Substitutions in a minibinder against a DUF302 domain-containing protein

The target was a DUF302 domain-containing protein from an Ectothiorhodospiraceae bacterium.

Target sequence: MQNIKLLIRQSYTEAGDKEMNVIQGILDLLKKMDGEEYGIELIAGAKAYNKDNFKQAYEEETGNPFTPVNFRKTRFNLIEESDAIVVIRTGMSESTAFELCYNIQLDNPVPMFFAVMDEREIRTTLLQDLEDIADVEYHSFTEPASLNNALGSFLTRVADNKQVDGEGGENFKYK

Starting binder sequence: NDDEEAERRRLLRQAIELILELQRRIVRAGDSEDAARLRARRKRAAALTWEALDEGDTAKLRAVVEEFQQ

Predicted complex (target, then binder):
Amino acid sequence: MQNIKLLIRQSYTEAGDKEMNVIQGILDLLKKMDGEEYGIELIAGAKAYNKDNFKQAYEEETGNPFTPVNFRKTRFNLIEESDAIVVIRTGMSESTAFELCYNIQLDNPVPMFFAVMDEREIRTTLLQDLEDIADVEYHSFTEPASLNNALGSFLTRVADNKQVDGEGGENFKYK
Amino acid sequence: NDDEEAERRRLLRQAIELILELQRRIVRAGDSEDAARLRARRKRAAALTWEALDEGDTAKLRAVVEEFQQ
Repeated sequence: MQNIKLLIRQSYTEAGDKEMNVIQGILDLLKKMDGEEYGIELIAGAKAYNKDNFKQAYEEETGNPFTPVNFRKTRFNLIEESDAIVVIRTGMSESTAFELCYNIQLDNPVPMFFAVMDEREIRTTLLQDLEDIADVEYHSFTEPASLNNALGSFLTRVADNKQVDGEGGENFKYK
Repeated sequence: NDDEEAERRRLLRQAIELILELQRRIVRAGDSEDAARLRARRKRAAALTWEALDEGDTAKLRAVVEEFQQ
């Protein structure tokens, strides 16, 4: 059984109770999928989904002061360690576009799943229509449960690719 | 100030657009010799953008955009 190291990206500073419920709903889907066809490991930073604990969780996990530079380096390292990235879009962020640019320049870029709430548009054109230059999927939703099939198919593909990579395969060469 | 901050955001978007355009060129170049040069150029553009952003240096970010618009 393959184990997927999954990085979750979300807005920490603008999440109200309703946004946190959406985020938790997606995490609940992942929990149900864990151990069915593959394992799912939320890698370092998973506890930082609570905005009230964000800086404290960061400093406890990394042993470093929370600064913009340290946090950026940590995010880049987590991308490199991950097998896949789920981006939960409850708002727009230039930092997400910047992390995408970092990802696409890696020797082995990781696939990204964009979960976009149906009433929210990607405000920057930089995060639209990237399927031809990067391994990204865009999925609109109104409630997290509707993502079940798309997220499951995405993670199955990631698990299958990880098995091939163990045999030296190079499935995506857009570096 | 607000004007300088708005200018930095505009320049950052331009820098990201240039990096993404380099990525499109890399995909078009396939396995050719041009792809290696384009990857090096993309990596340099990204590194300089990250450095300028970390320093909060608007002039440095503008210089990155100007260099890579060619």

The structures and binding effects described here may be plausible, but all were computed rather than measured.

The first mutant changed binder isoleucine 26 to methionine and arginine 42 to phenylalanine. With these substitutions, it was predicted to bind far more weakly than the starting design, which served as the reference, meaning the best design so far. Arg42 had rested against target Gln105 and Lys175, and Ile26 had grazed that lysine. An aromatic ring may have suited these polar neighbours poorly, but the mutant could not be placed reliably on the target.

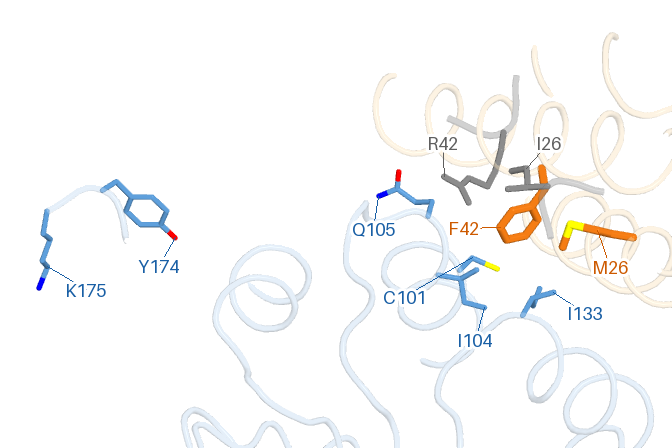
Arginine 42 to phenylalanine and isoleucine 26 to methionine, with old side chains gray, new ones orange, and target residues, including Gln105 and Lys175, blue. Here and below, any dashes link polar atoms that lie close in one sampled model; the discussion ignores those that don't recur across predictions.

Changing isoleucine 26 to leucine, valine 27 to leucine and aspartate 31 to asparagine was likely detrimental to binding. Binder Val27 had leaned on target Ile133 and Tyr174, while Asp31, in the binder's loop, had no lasting partner. No dependable arrangement emerged to explain why such conservative substitutions were costly.

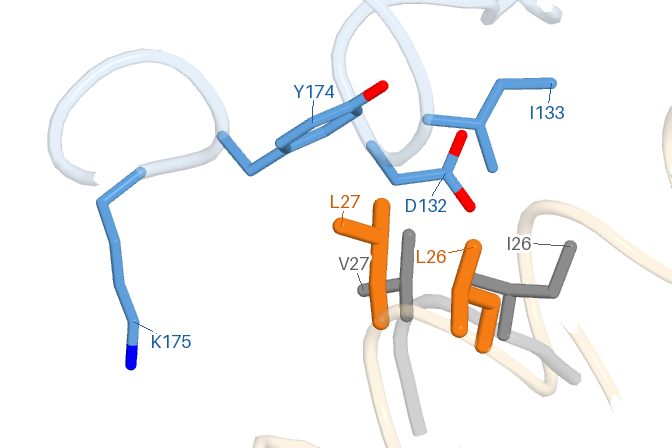
Valine 27 to leucine and isoleucine 26 to leucine, near target Ile133, Tyr174 and Lys175.

After leucine 12 to phenylalanine and lysine 43 to leucine, the modelled interface was much less stable. Binder Leu12 had made no persistent contact and Lys43 had only brushed target Gln105. With the mutant's placement uncertain, the contacts left this loss unexplained.

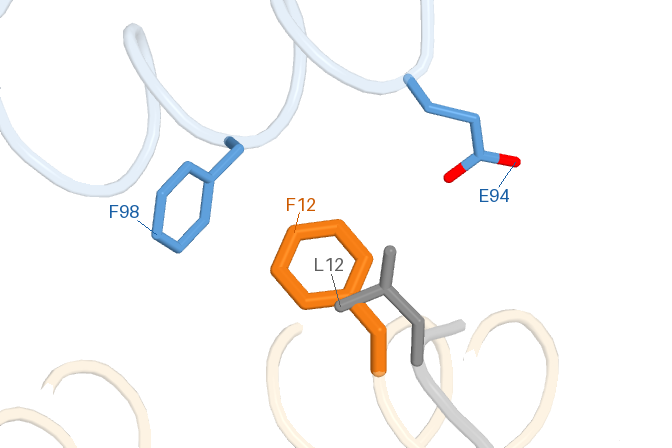
Leucine 12 to phenylalanine, near target Glu94 and Phe98.

Arginine 13 to methionine, arginine 24 to lysine and isoleucine 26 to asparagine together made the predicted interaction weaker. On the binder's first helix, Arg13 had formed a salt bridge with target Glu94, and Arg24 had lain against target Ile133. Methionine cannot form that bridge, but the new contacts were unresolved and no single substitution could be blamed.

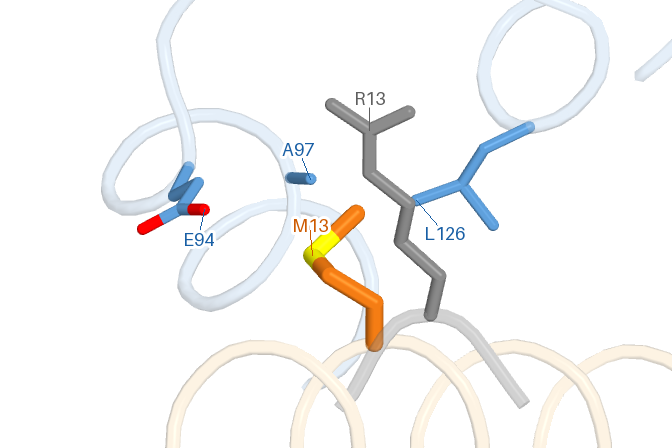
Arginine 13 to methionine, near target Glu94, Ala97 and Leu126.

Once arginine 9 to lysine, glutamine 23 to leucine and aspartate 31 to asparagine were introduced, the binder was expected to hold less tightly. Arg9 had paired with target Glu94. Binder Gln23 had sat among target Ile104, Ile133 and Tyr174, hydrogen bonding to the Ile133 backbone. Leucine's side chain cannot make that bond, a possible cause, though there was no trustworthy model of the complex to check.

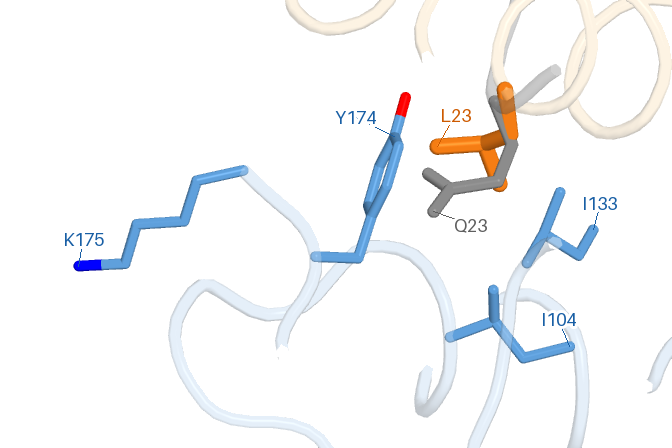
Glutamine 23 to leucine, near target Ile104, Ile133 and Tyr174.

The combination of isoleucine 19 to glutamate, valine 27 to phenylalanine and tryptophan 50 to aspartate was predicted to be very harmful to binding. Binder Ile19 had touched target Cys101, and Trp50, on the binder's second helix, had covered target Phe76, Phe98 and Tyr102. The mutant found no convincing fit, perhaps because carboxylates are costly to bury against such nonpolar surfaces.

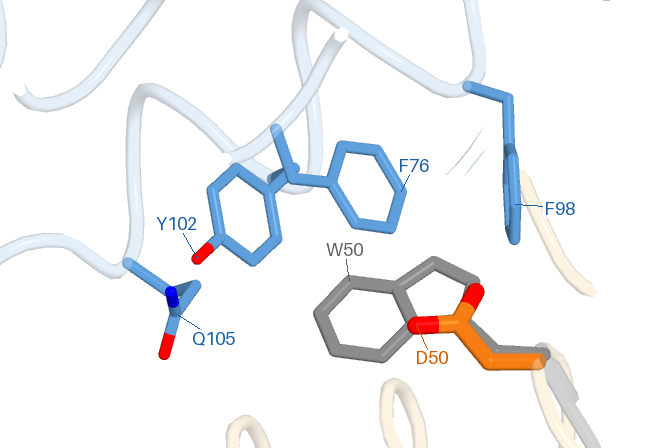
Tryptophan 50 to aspartate, overlaid on the reference pose, near target Phe76, Phe98 and Tyr102.

With leucine 20 to tyrosine, isoleucine 26 to valine and valine 27 to alanine, the computed interface was about as stable as before. Tyr20 kept leucine's contacts with target Cys101 and Leu126, reached Ile104, Leu130 and Ile133, and hydrogen bonded to the Leu126 backbone. However, binder positions 26 and 27 lost touch with the target, and Gln23 lost its hydrogen bond. Gains and losses may have cancelled, and the starting design remained the reference.

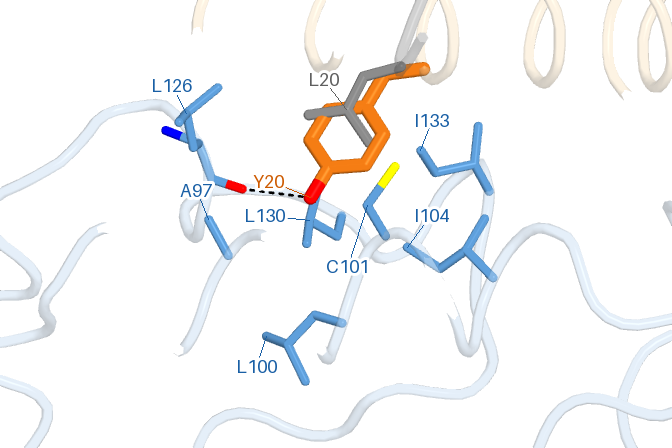
Leucine 20 to tyrosine, near target Cys101, Ile104, Leu126, Leu130 and Ile133.

Isoleucine 16 to aspartate with arginine 24 to phenylalanine made the predicted interaction far weaker. Binder Ile16 had nestled against target Cys101 and Leu126. A charge on that hydrophobic patch was the likelier problem, although the mutant's binding geometry remained unsettled.

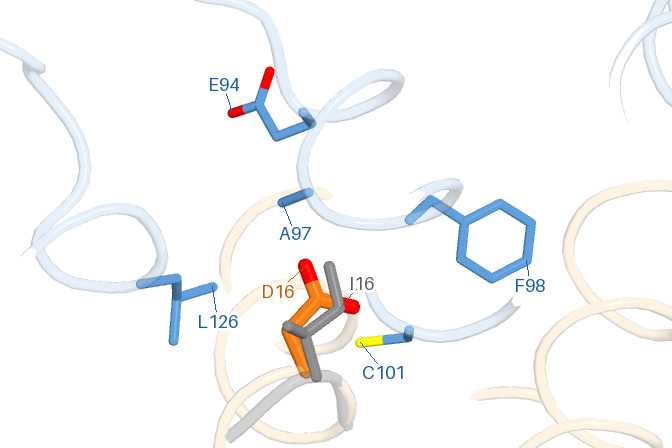
Isoleucine 16 to aspartate, overlaid on the reference pose, near target Phe98, Cys101 and Leu126.

Given leucine 12 to tyrosine and arginine 42 to lysine, the design became a weaker binder in the prediction. Lysine preserved the positive charge that had lain beside target Gln105 and Lys175, while tyrosine added bulk at a previously unengaged position. Without a reliable structure, the cause stayed unclear.

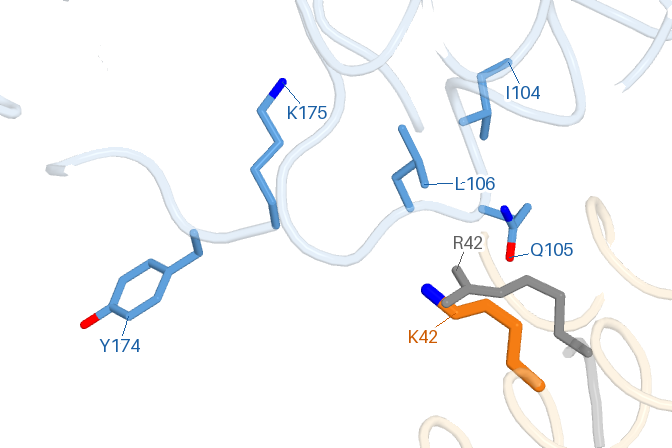
Arginine 42 to lysine, near target Gln105 and Lys175.

Arginine 39 to glutamate with lysine 43 to glycine was likely detrimental relative to the reference. Binder Arg39 had lain along target Lys175 and hydrogen bonded to its backbone. The new contacts could not be established, but glutamate cannot donate that bond, and glycine may have loosened the second helix.

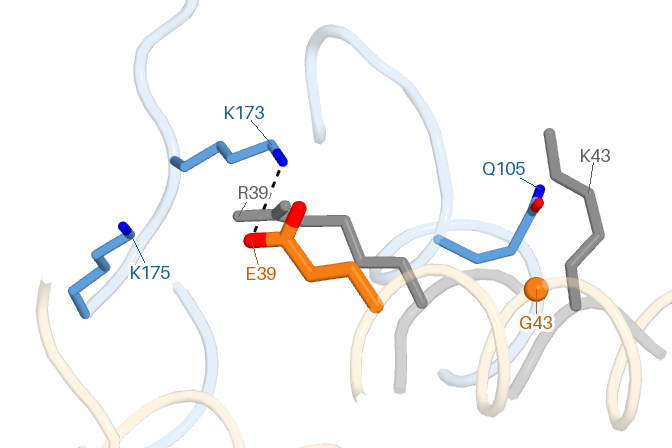
Arginine 39 to glutamate and lysine 43 to glycine, near target Gln105, Lys173 and Lys175.

After arginine 9 to glutamine, aspartate 34 to glutamate and arginine 42 to glutamine, the modelled interface was far more stable, and this mutant became the reference. Gln9 gave up the salt bridge to target Glu94, and position 34 remained out of steady contact. Gln42 stayed against target Gln105 but left Lys175, while binder Lys43 gained a hydrogen bond to the Gln105 backbone. A neutral, polar residue at 42 may have suited this site better than arginine, lysine or phenylalanine, though no mutant isolated its effect.

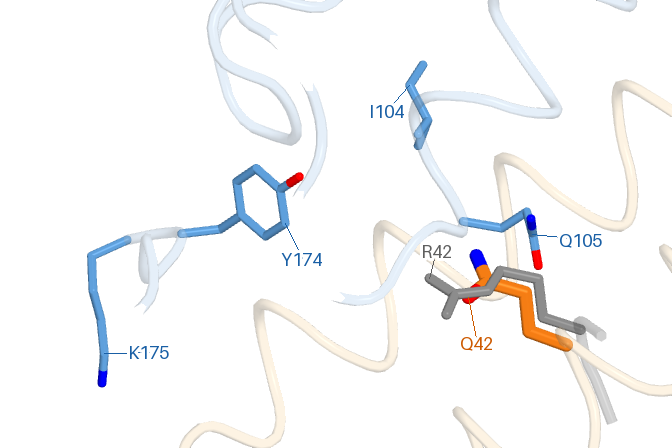
Arginine 42 to glutamine, near target Gln105 and Lys175.

Relative to this new reference, isoleucine 16 to valine and arginine 24 to tyrosine made the predicted interaction neither stronger nor weaker, and were not kept. Val16 lost target Ala97 but retained Phe98, Cys101 and Leu126, and binder Tyr24 met target Ile133 as arginine had. Unlike aspartate, a smaller hydrophobic residue at 16 apparently preserved enough of the packing.

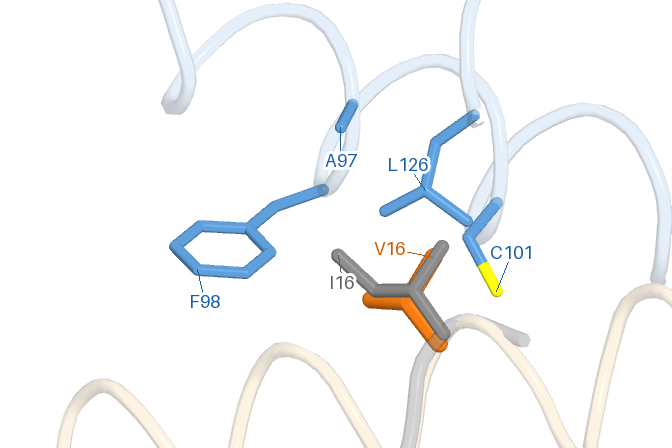
Isoleucine 16 to valine, near target Ala97, Phe98, Cys101 and Leu126.

Once tryptophan 50 to arginine and glutamate 51 to glutamine were introduced, the binder was predicted to bind far more tightly, and both were carried into the reference. Arg50 lost tryptophan's contact with target Cys101 but still lay across Phe76, Phe98 and Tyr102, adding a hydrogen bond to that tyrosine. Arginine's long chain and flat, positive tip can complement aromatic rings, which may explain the contrast with aspartate. Position 51 had no lasting contact before or after, but removing its charge could also have helped. Elsewhere, binder Leu20, Ala46 and Thr49 gained contacts with target Leu130, Tyr102 and Phe98, respectively, while binder Glu17 eased away from target Leu126.

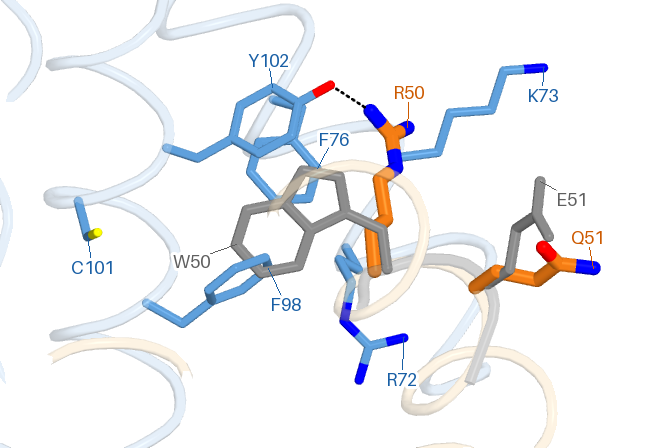
Tryptophan 50 to arginine and glutamate 51 to glutamine, near target Phe76, Phe98 and Tyr102.

Arginine 13 to methionine, arginine 24 to phenylalanine and leucine 53 to methionine were together likely neutral for binding, so the reference stood. Met13 touched target Glu94 and Ala97, forfeiting the salt bridge and a hydrogen bond to target Thr124. Binder Phe24 added contact with target Asp129, and Met53 gained a backbone hydrogen bond with target Arg72. These gains may have offset the losses.

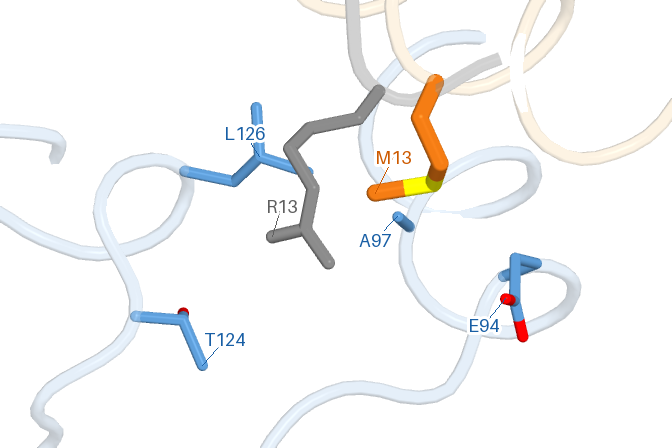
Arginine 13 to methionine, near target Glu94, Ala97 and Thr124.

Following glutamate 17 to alanine and arginine 28 to alanine, the computed interface was about as stable as before, and neither was adopted. Binder Glu17 had only skimmed target Leu126 and Arg28 had no regular partner, so there was presumably little to lose.

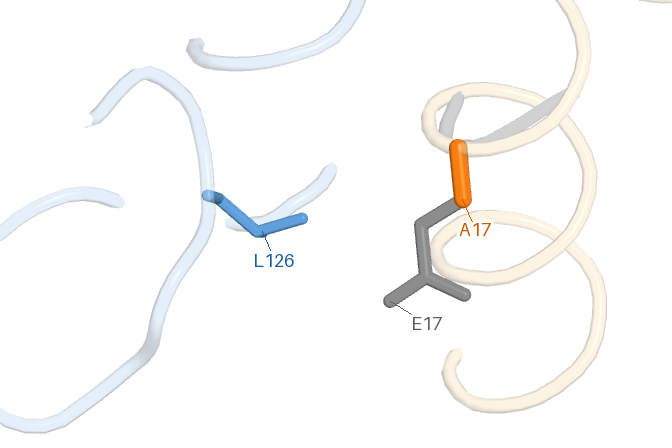
Glutamate 17 to alanine, near target Leu126.

Glutamine 9 to arginine, valine 27 to lysine and alanine 46 to phenylalanine left the predicted interaction about as strong, and the reference was unchanged. Arg9 and Lys27 kept their positions' contacts with target Glu94 and Ile133. Phe46 extended beyond target Tyr102 and Gln105 to Phe76, Phe98 and Cys101, but binder Gln23 and Arg50 lost their hydrogen bonds. The added packing seemed to come at the expense of polar contacts.

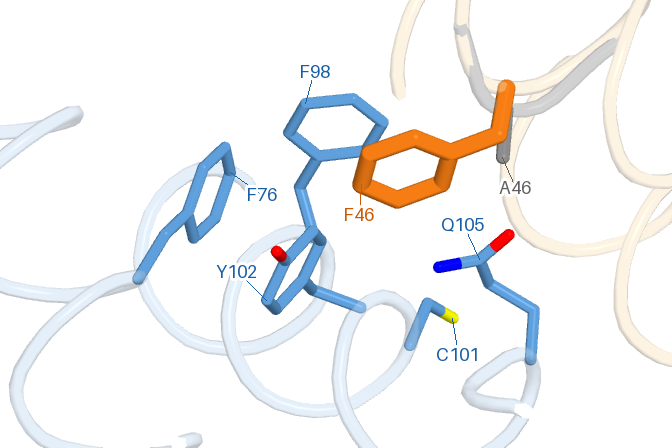
Alanine 46 to phenylalanine, near target Phe76, Phe98, Tyr102 and Gln105.

With arginine 13 to glutamine and leucine 20 to valine, the binder was expected to be neither tighter nor weaker. Gln13 retained target Leu126 but lost the bonds to Glu94 and Thr124, and the shorter Val20 scarcely reached target Cys101 and Leu130. A new salt bridge between binder Arg24 and target Asp132 may have compensated. These substitutions were not retained.

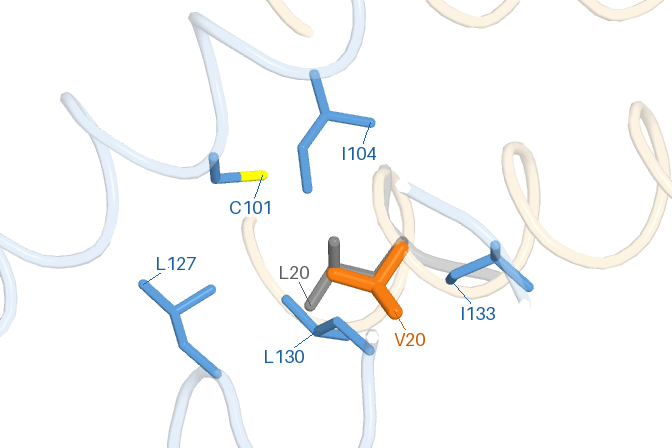
Leucine 20 to valine, near target Cys101, Leu130 and Ile133.

The best design overall carried arginine 9 to glutamine, aspartate 34 to glutamate, arginine 42 to glutamine, tryptophan 50 to arginine and glutamate 51 to glutamine. It was predicted to bind far better than the start, with a confidently modelled interface.

Final binder sequence: NDDEEAERQRLLRQAIELILELQRRIVRAGDSEEAARLRARQKRAAALTRQALDEGDTAKLRAVVEEFQQ

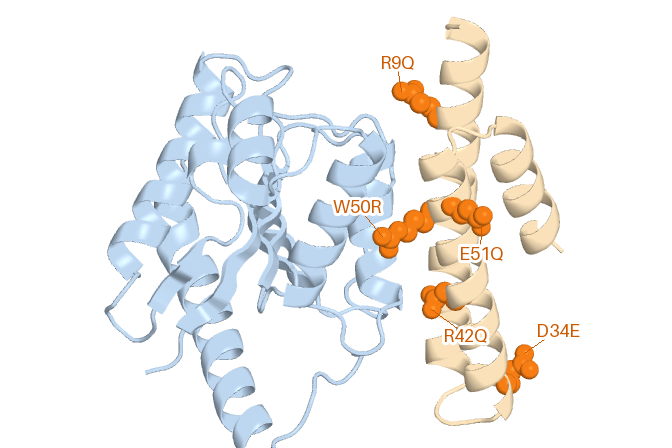
The final complex, with the target pale blue, the binder pale orange and side chains that differ from the start as orange spheres.

The predictions favored a first helix that laid hydrophobic side chains at binder positions 12, 16, 19 and 20 across target Phe98, Cys101, Leu126 and Leu130, with binder Gln23 bonding to the backbone of target Ile133. Binder Arg13 paired with target Glu94, although that bridge appeared replaceable, and position 24 accepted aromatic residues. On the second helix, they favored a neutral amide at 42 and lysine at 43 beside target Gln105 and Asp107, and arginine at 50 against target Phe76, Phe98 and Tyr102, with the unvaried binder Asp54 pairing with target Arg72.

The predictions disfavored mutants carrying acidic residues at binder positions 16, 19, 39 or 50, aromatic residues at 12 or 42, or replacements of Gln23 or Lys43. Extra aromatic bulk at 20 or 46 brought no net predicted gain. Because every mutant combined substitutions, each of these preferences remained an inference.